Designing a Minibinder for Argininosuccinate Lyase

Our target is argininosuccinate lyase from Gemmatimonadota.

The target sequence is: MIKTTLFAAALLVTMIVPSRPATPSPLDFALVNKTGMTVTHVYVSPTHEDHWGEDIMEEDVLPNNETVDIEFDTKETVCSWDLKVTDSDGDEVEWEALNLCKASKITLKYENKKPTAIVE

The starting binder is: KTLARRAIFARREGDLFRVFVRDRERGDEATLVEPLDAAGLAAFLDRYSDYRIIRVRTADSELYFINPREPQ

Predicted starting complex, target first:
Amino acid sequence: MIKTTLFAAALLVTMIVPSRPATPSPLDFALVNKTGMTVTHVYVSPTHEDHWGEDIMEEDVLPNNETVDIEFDTKETVCSWDLKVTDSDGDEVEWEALNLCKASKITLKYENKKPTAIVE
Amino acid sequence: KTLARRAIFARREGDLFRVFVRDRERGDEATLVEPLDAAGLAAFLDRYSDYRIIRVRTADSELYFINPREPQ
């Protein structure tokens, strides 16, 4: 008489060790570099503020075709933000009053010698 | 706009986070606390709950920026 013993719980231990913040914000967006150049510095701040935040690339760069995810605390409710980027040639471009409440992706392009931001 | 004088940021380094303060007028940067695990970082960020906290991620990096808010 052979006995097969059951077995094992299926368990699904998804070990989520959340770094803060873990809750999605409507302000969260992906910044995608499609300029053909390297982005060396990125700054964001609410339009009403007089100071930029820190360079969110810190010591890194955003190469062409790469993405950085920028995520906000859900307590942040201001919709209008400014964006500044610097490329490896030292050129700076700013966009003012971007509505981050209605955006999930911003794609930077360089077309006809003009930097543009495609907000989706 | 101009850059803020002082900035606090945390960077993931392996299983720990290092937290720095940067002062642009002095041109220096210093470690603010001993390296933190994820739970320690969460507790640290809770102490700055009145600040604007922005998390920045790529495939290989994770940063937290702790910025003061300015009045509207």
């Amino acid at each position: 008489m052979i006995k097969t013993t059951l077995f094992a719980a299926a368990l699904l231990v998804t070990m989520i060790v959340p770094s803060r913040p873990a809750t999605p914000s409507p302000l969260d967006f992906a910044l995608v570099n499609k300029t053909g150049m390297t982005v060396t510095h990125v700054y964001v701040s609410p339009t009403h503020e007089d100071h930029w935040g820190e360079d969110i690339m810190e010591e890194d760069v955003l190469p062409n075709n790469e993405t950085v995810d920028i995520e906000f605390d859900t307590k942040e409710t201001v919709c209008s933000w400014d964006l500044k980027v610097t490329d490896s040639d030292g050129d700076e471009v700013e966009w003012e009053a971007l509505n981050l409440c209605k955006a999930s992706k911003i794609t930077l392009k360089y077309e006809n010698k003009k930097p543009t931001a495609i907000v989706e | 706009k101009t850059l803020a004088r002082r900035a606090i940021f945390a960077r993931r380094e392996g299983d720990l986070f290092r937290v720095f303060v940067r002062d642009r007028e002095r041109g220096d940067e210093a470690t603010l606390v001993e390296p933190l695990d994820a739970a320690g970082l969460a507790a640290f960020l809770d102490r700055y709950s009145d600040y604007r906290i922005i998390r920045v991620r790529t495939a290989d990096s994770e940063l937290y920026f702790i910025n003061p808010r300015e009045p509207q």

Every structure here is computed, and every statement about binding is a prediction drawn from those structures, not a measurement.

Our first mutant combines Phe9Glu and Tyr64Ser. The binder's Phe9 rests against target Glu58, while Tyr64 only grazes target Ser19 and Arg20. Adding this pair should make binding much weaker. The mutant has no reliable docked position, so we cannot read its contacts. A new negative charge beside Glu58 is a plausible culprit, though the two substitutions are not separated. The starting design remains our baseline.

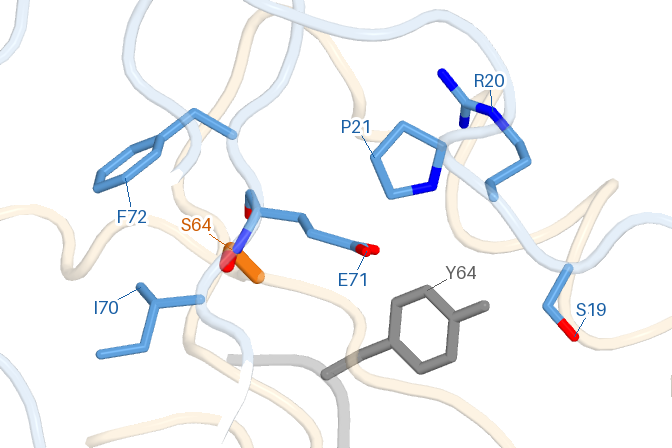
Tyr64Ser is overlaid on the earlier pose near target Ser19, Arg20 and Glu71, with the old side chain gray, the new one orange and target residues blue. In every panel, a dashed line is a polar contact in that particular model; only those that persist from model to model count as bonds in the text.

Next is Leu63Lys, in the binder's fifth strand, where leucine hardly reaches target Ile56 and Glu58. Compared with the baseline, it produces tighter predicted binding. The lysine lies along Glu58 and forms a salt bridge with target Asp60. A long, positive side chain seems to suit this acidic loop, even though a few contacts elsewhere are lost. This mutant becomes the baseline.

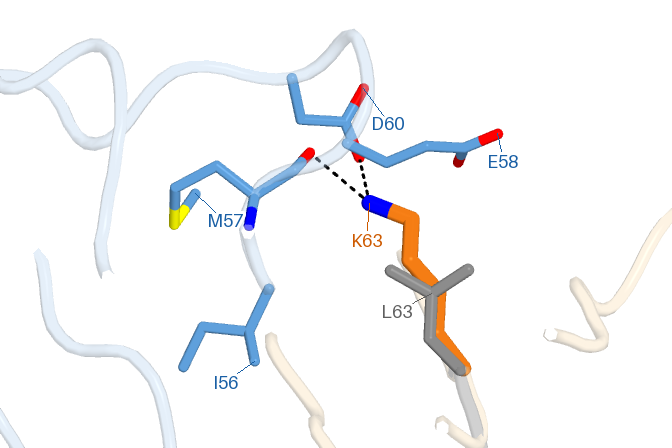
Leu63Lys is shown with target Ile56, Met57, Glu58 and Asp60.

In the binder's fourth strand, Arg57 pairs its backbone with target Asp69 and makes a salt bridge to target Glu71. Should Arg57Gln be made, recognition is predicted to continue essentially unaltered. Glutamine keeps the backbone pairing and hydrogen-bonds to Glu71, so the charge appears dispensable here. We keep the baseline, as we do after any tie.

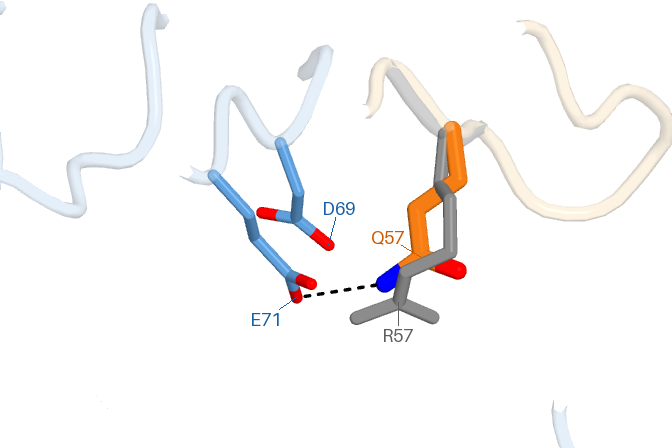
Arg57Gln is shown with target Asp69 and Glu71.

Now consider Arg55Pro. This binder arginine holds target Glu71 through a backbone hydrogen bond, packing and a salt bridge. The substitution should make binding far weaker. Proline makes no stable contact, and neighbouring Ile54 loses target Phe72. Lacking a backbone amide hydrogen, proline probably disrupts the strand pairing as well as removing the charge. We discard it.

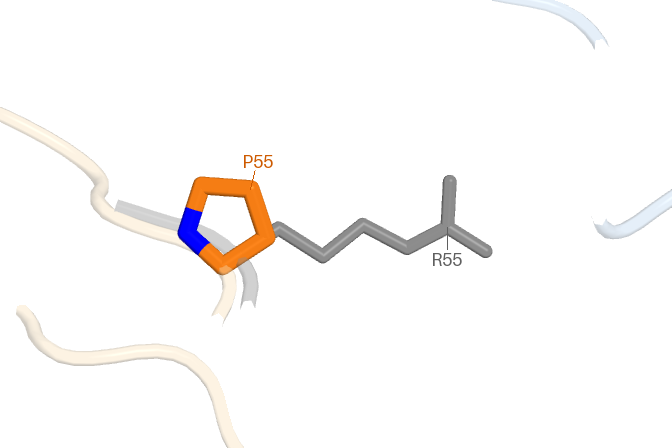
Arg55Pro is shown with the old binder overlaid on the new pose, and no target residue is near enough to draw.

Lys1Arg and Thr2Pro take us to the binder's N-terminus. Lys1 hydrogen-bonds to target Ser45 and the backbone of Pro46 and Glu49, packs along Asp50 to Trp52, and forms a salt bridge with Asp82. Thr2 hydrogen-bonds to that same Asp50 to Trp52 stretch. Against the baseline, the pair produces about equivalent predicted binding. Arginine retains the salt bridge, and proline keeps the backbone bond to Trp52. Some hydrogen bonds go, but binder Ala4 gains one to Trp52, which may compensate. Neither substitution is kept.

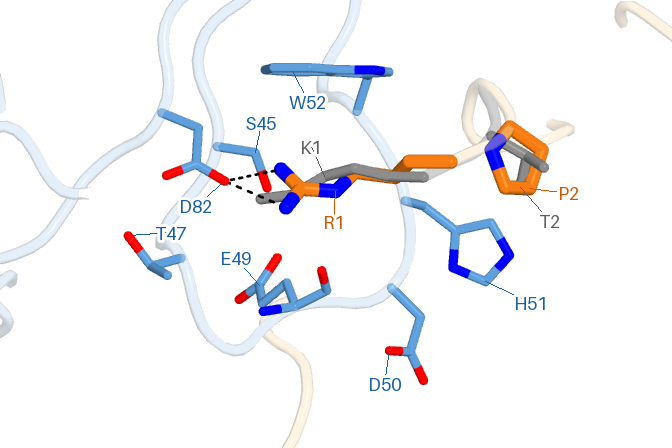
Lys1Arg and Thr2Pro are shown with target Ser45, Glu49 to Trp52, and Asp82.

At the binder's other end, Gln72 leans on target His48. With Gln72Ser, recognition is expected to stay much the same. Serine scarcely reaches the histidine, suggesting that this terminal contact contributes little.

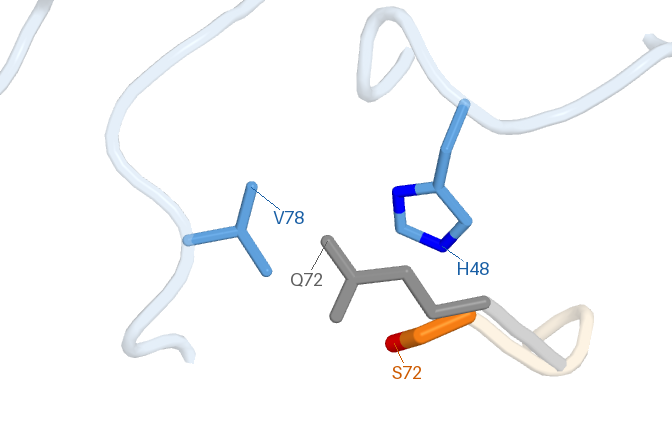
Gln72Ser is shown with target His48 and Val78.

We return to the binder's Tyr64, which in this baseline packs against target Arg20. Adding Tyr64Val should make binding little different. Valine has no lasting target contact, so the ring seems unnecessary. That makes Phe9Glu the stronger suspect in our first mutant, although valine is not serine.

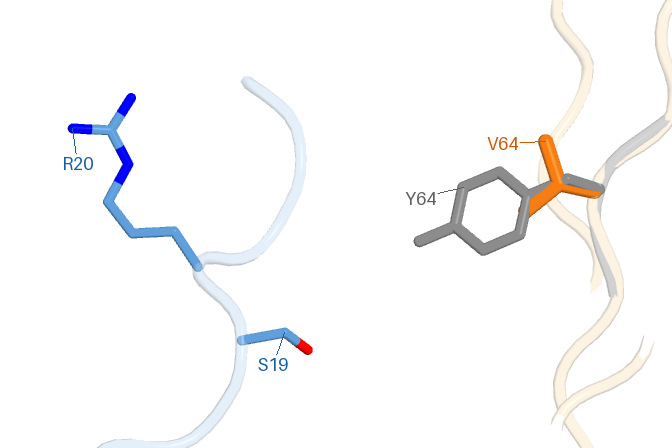
Tyr64Val is shown with target Ser19 and Arg20.

The next mutant pairs Lys1Asn with Thr58Ile. Binder Lys1 has its network around target Trp52 and Asp82, and binder Thr58 touches target Val68. Compared with the baseline, the pair yields roughly equal predicted binding. Asparagine only brushes Asp50 and His51, and binder Thr2 loses its backbone bonds, while isoleucine reaches target Asp60 and Leu62 as well as Val68. A gain may be offsetting a loss, but we cannot tell. The baseline stays.

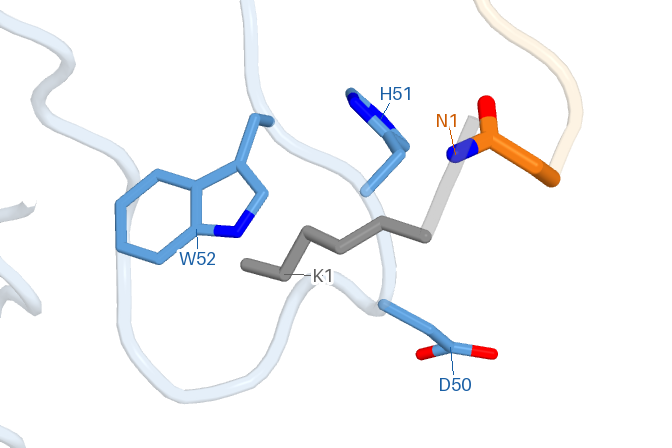
Lys1Asn is shown near target Asp50, His51 and Trp52, with the old binder overlaid on the new pose.

Now take Thr2Pro with Ala4Phe. The binder's Thr2 hydrogen-bonds to target Asp50, His51 and Trp52, and Ala4 is barely in reach of the latter two. Should both be made, recognition is predicted to improve. Proline preserves the backbone bond to Trp52, and phenylalanine packs on His51. The ring may supply surface that alanine cannot, while proline may stiffen the loop. Neither is tested alone, so the credit goes to the pair, and both enter the baseline.

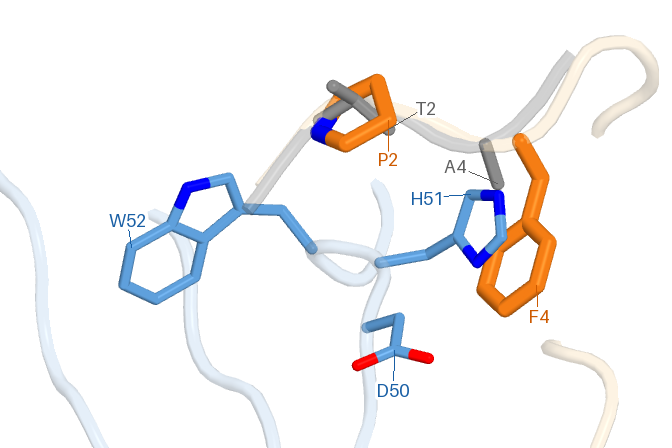
Thr2Pro and Ala4Phe are shown with target Asp50, His51 and Trp52.

Lys1Tyr and Phe9Lys come next, replacing the binder lysine that reaches target Asp82 and the ring that rests on target Glu58. Adding them should make binding much weaker. Lys9 does form a salt bridge with Glu58, but Tyr1 finds no steady partner, and binder Pro2 and Leu3 let go of target Trp52. Release of the N-terminus may be the cause, though losing Phe9 could also matter. We keep neither.

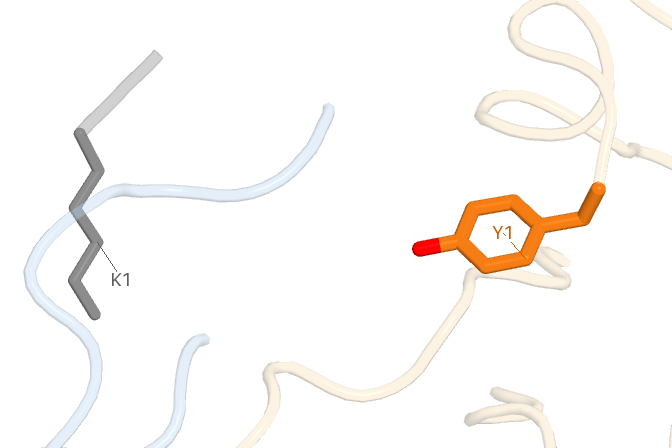
Lys1Tyr is shown with the old binder overlaid on the new pose, and no target residue is close enough to draw.

Then we have Lys1His with Glu70His. Binder Lys1 and Glu70 both engage the target loop around Glu49 to His51, Glu70 through hydrogen bonds and packing, despite the nearby negative charges. Relative to the baseline, this mutant gives looser predicted binding. His1 makes no stable contact, His70 just grazes Glu49, and binder Pro2 and Leu3 again lose Trp52. Relieving charge repulsion apparently cannot pay for the lost grip at both ends of the binder. The baseline stands.

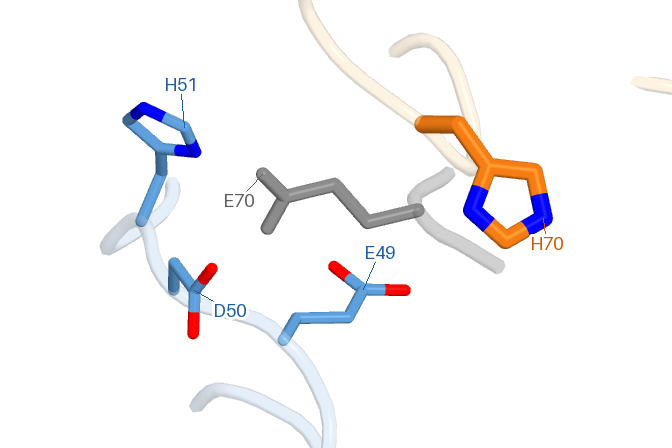
Glu70His is shown with target Glu49, Asp50 and His51.

The binder's Asn67 sits at the fringe of target Gly53 and Glu54. Should Asn67Thr be made, recognition is expected to remain about the same. Threonine only skims Glu54, so we have probably traded one marginal contact for another.

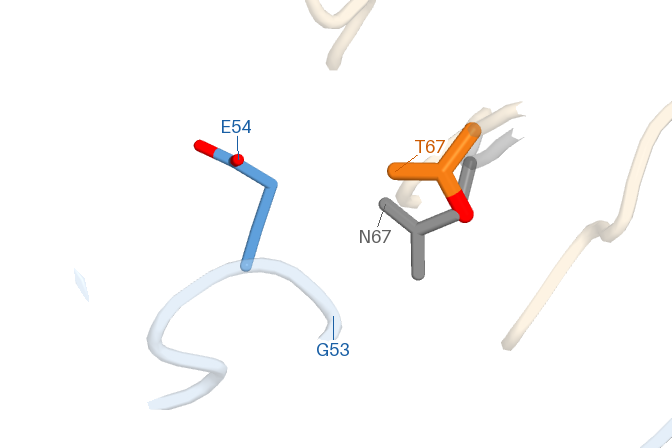
Asn67Thr is shown with target Gly53 and Glu54.

Phe4Tyr puts a hydroxyl on the binder ring that packs against target His51. Adding it should make no real difference to binding. Tyrosine keeps His51, touches target Trp52 and hydrogen-bonds to target Glu49, but binder Leu3 and Glu70 each give up a contact. These changes may cancel, and we stay with phenylalanine.

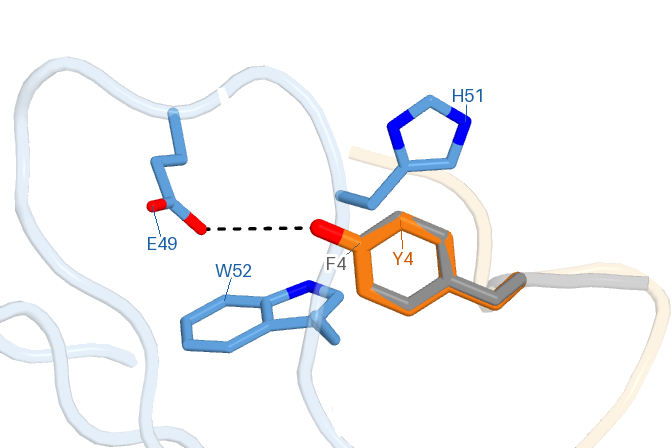
Phe4Tyr is shown with target Glu49, His51 and Trp52.

In the binder's first strand, Ala7 packs against target Glu54. Ala7Val, compared with the baseline, produces similar predicted binding. Valine touches the same residue, and a little extra packing appears nearby. There seems to be room for a larger side chain but little reward.

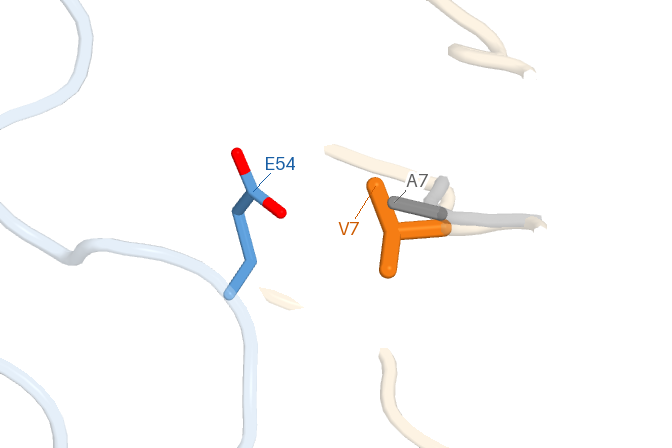
Ala7Val is shown with target Glu54.

With Arg55Asn we revisit the binder arginine that holds target Glu71 by both backbone and side chain. Should this substitution be made, recognition is predicted to deteriorate. Asparagine keeps the backbone pairing and hydrogen-bonds to Glu71, but loses the packing and salt bridge. The penalty is smaller than proline's, suggesting that both the backbone and the long, charged side chain matter. Arginine stays.

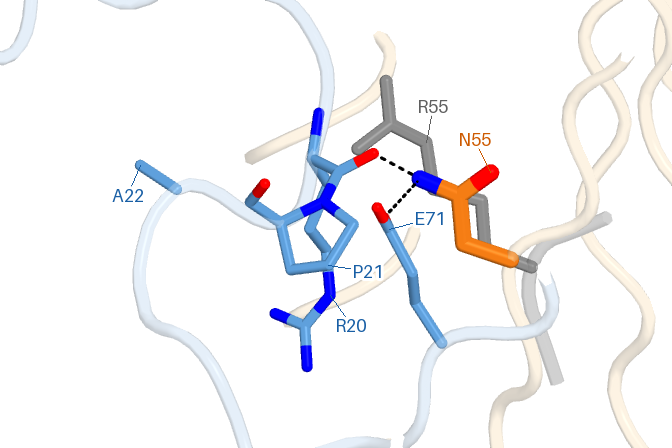
Arg55Asn is shown with target Arg20, Pro21, Ala22 and Glu71.

The binder's Ser49, in a loop, hydrogen-bonds to target Lys75 through its backbone. Adding Ser49Arg should leave binding about where it is. Arginine makes the same bond and finds no new partner, which likely explains the tie.

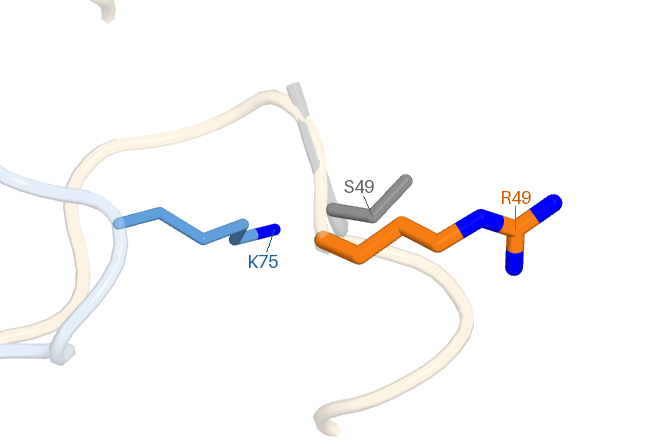
Ser49Arg is shown with target Lys75.

Asn67Leu replaces the binder asparagine lying just at the edge of target Gly53 and Glu54. Set against the baseline, it gives comparable predicted binding. Leucine packs on Gly53, as binder Phe4 now does too, but that added contact seems too modest to count.

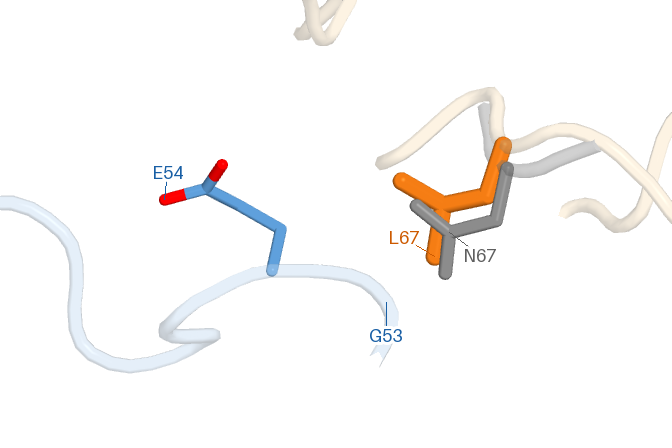
Asn67Leu is shown with target Gly53 and Glu54.

The binder's Ile54, in the fourth strand, packs against target Phe72. Should Ile54Leu be made, recognition is expected to continue much as before. Leucine covers the same ring, so either hydrophobic shape appears to serve. We retain isoleucine.

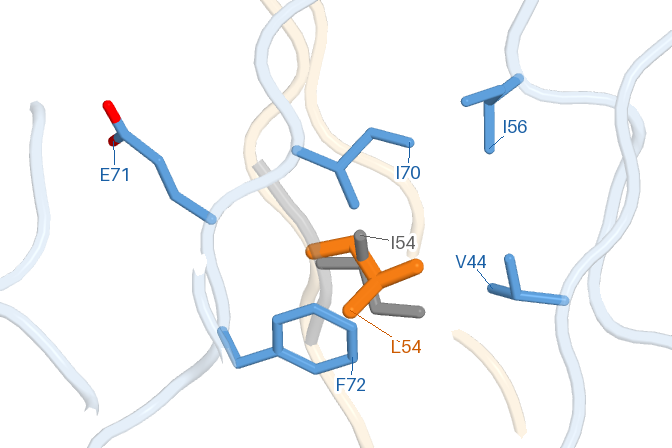
Ile54Leu is shown with target Val44, Ile56, Ile70, Glu71 and Phe72.

Our best design therefore carries Leu63Lys, Thr2Pro and Ala4Phe. It is predicted to bind far better than the starting design, with a confidently modelled interface.

Its sequence is: KPLFRRAIFARREGDLFRVFVRDRERGDEATLVEPLDAAGLAAFLDRYSDYRIIRVRTADSEKYFINPREPQ

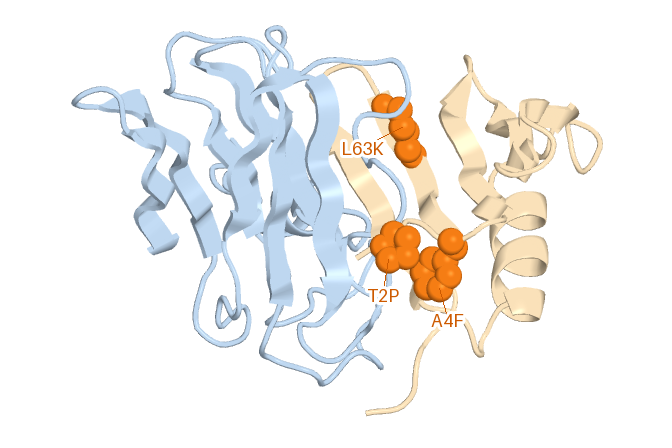
The final complex shows the target in pale blue and the binder in pale orange, with side chains that differ from the start as orange spheres.

So what does this target want? The predictions favor a binder strand paired with target Asp69 and Glu71, with arginine at binder position 55, isoleucine or leucine at 54 against target Phe72, and either arginine or glutamine at 57. They favor lysine at 63 facing the acidic target loop at Glu58 and Asp60. The best design also keeps binder Arg11, Arg22, Arg24, Arg52 and Arg69 paired with target glutamates, and Phe65 against target Ile56, though none of these is varied.

Around target His51 and Trp52, the predictions favor lysine or arginine at binder position 1, Pro2 together with an aromatic ring at 4, and keeping Glu70. Binder positions 7, 49, 64, 67 and 72 tolerate the single substitutions tried. The clearest things to avoid are proline or a short, neutral side chain at 55. More tentatively, since the evidence comes from double mutants, the predictions argue against a ring at position 1 and against replacing Phe9 with a charged residue.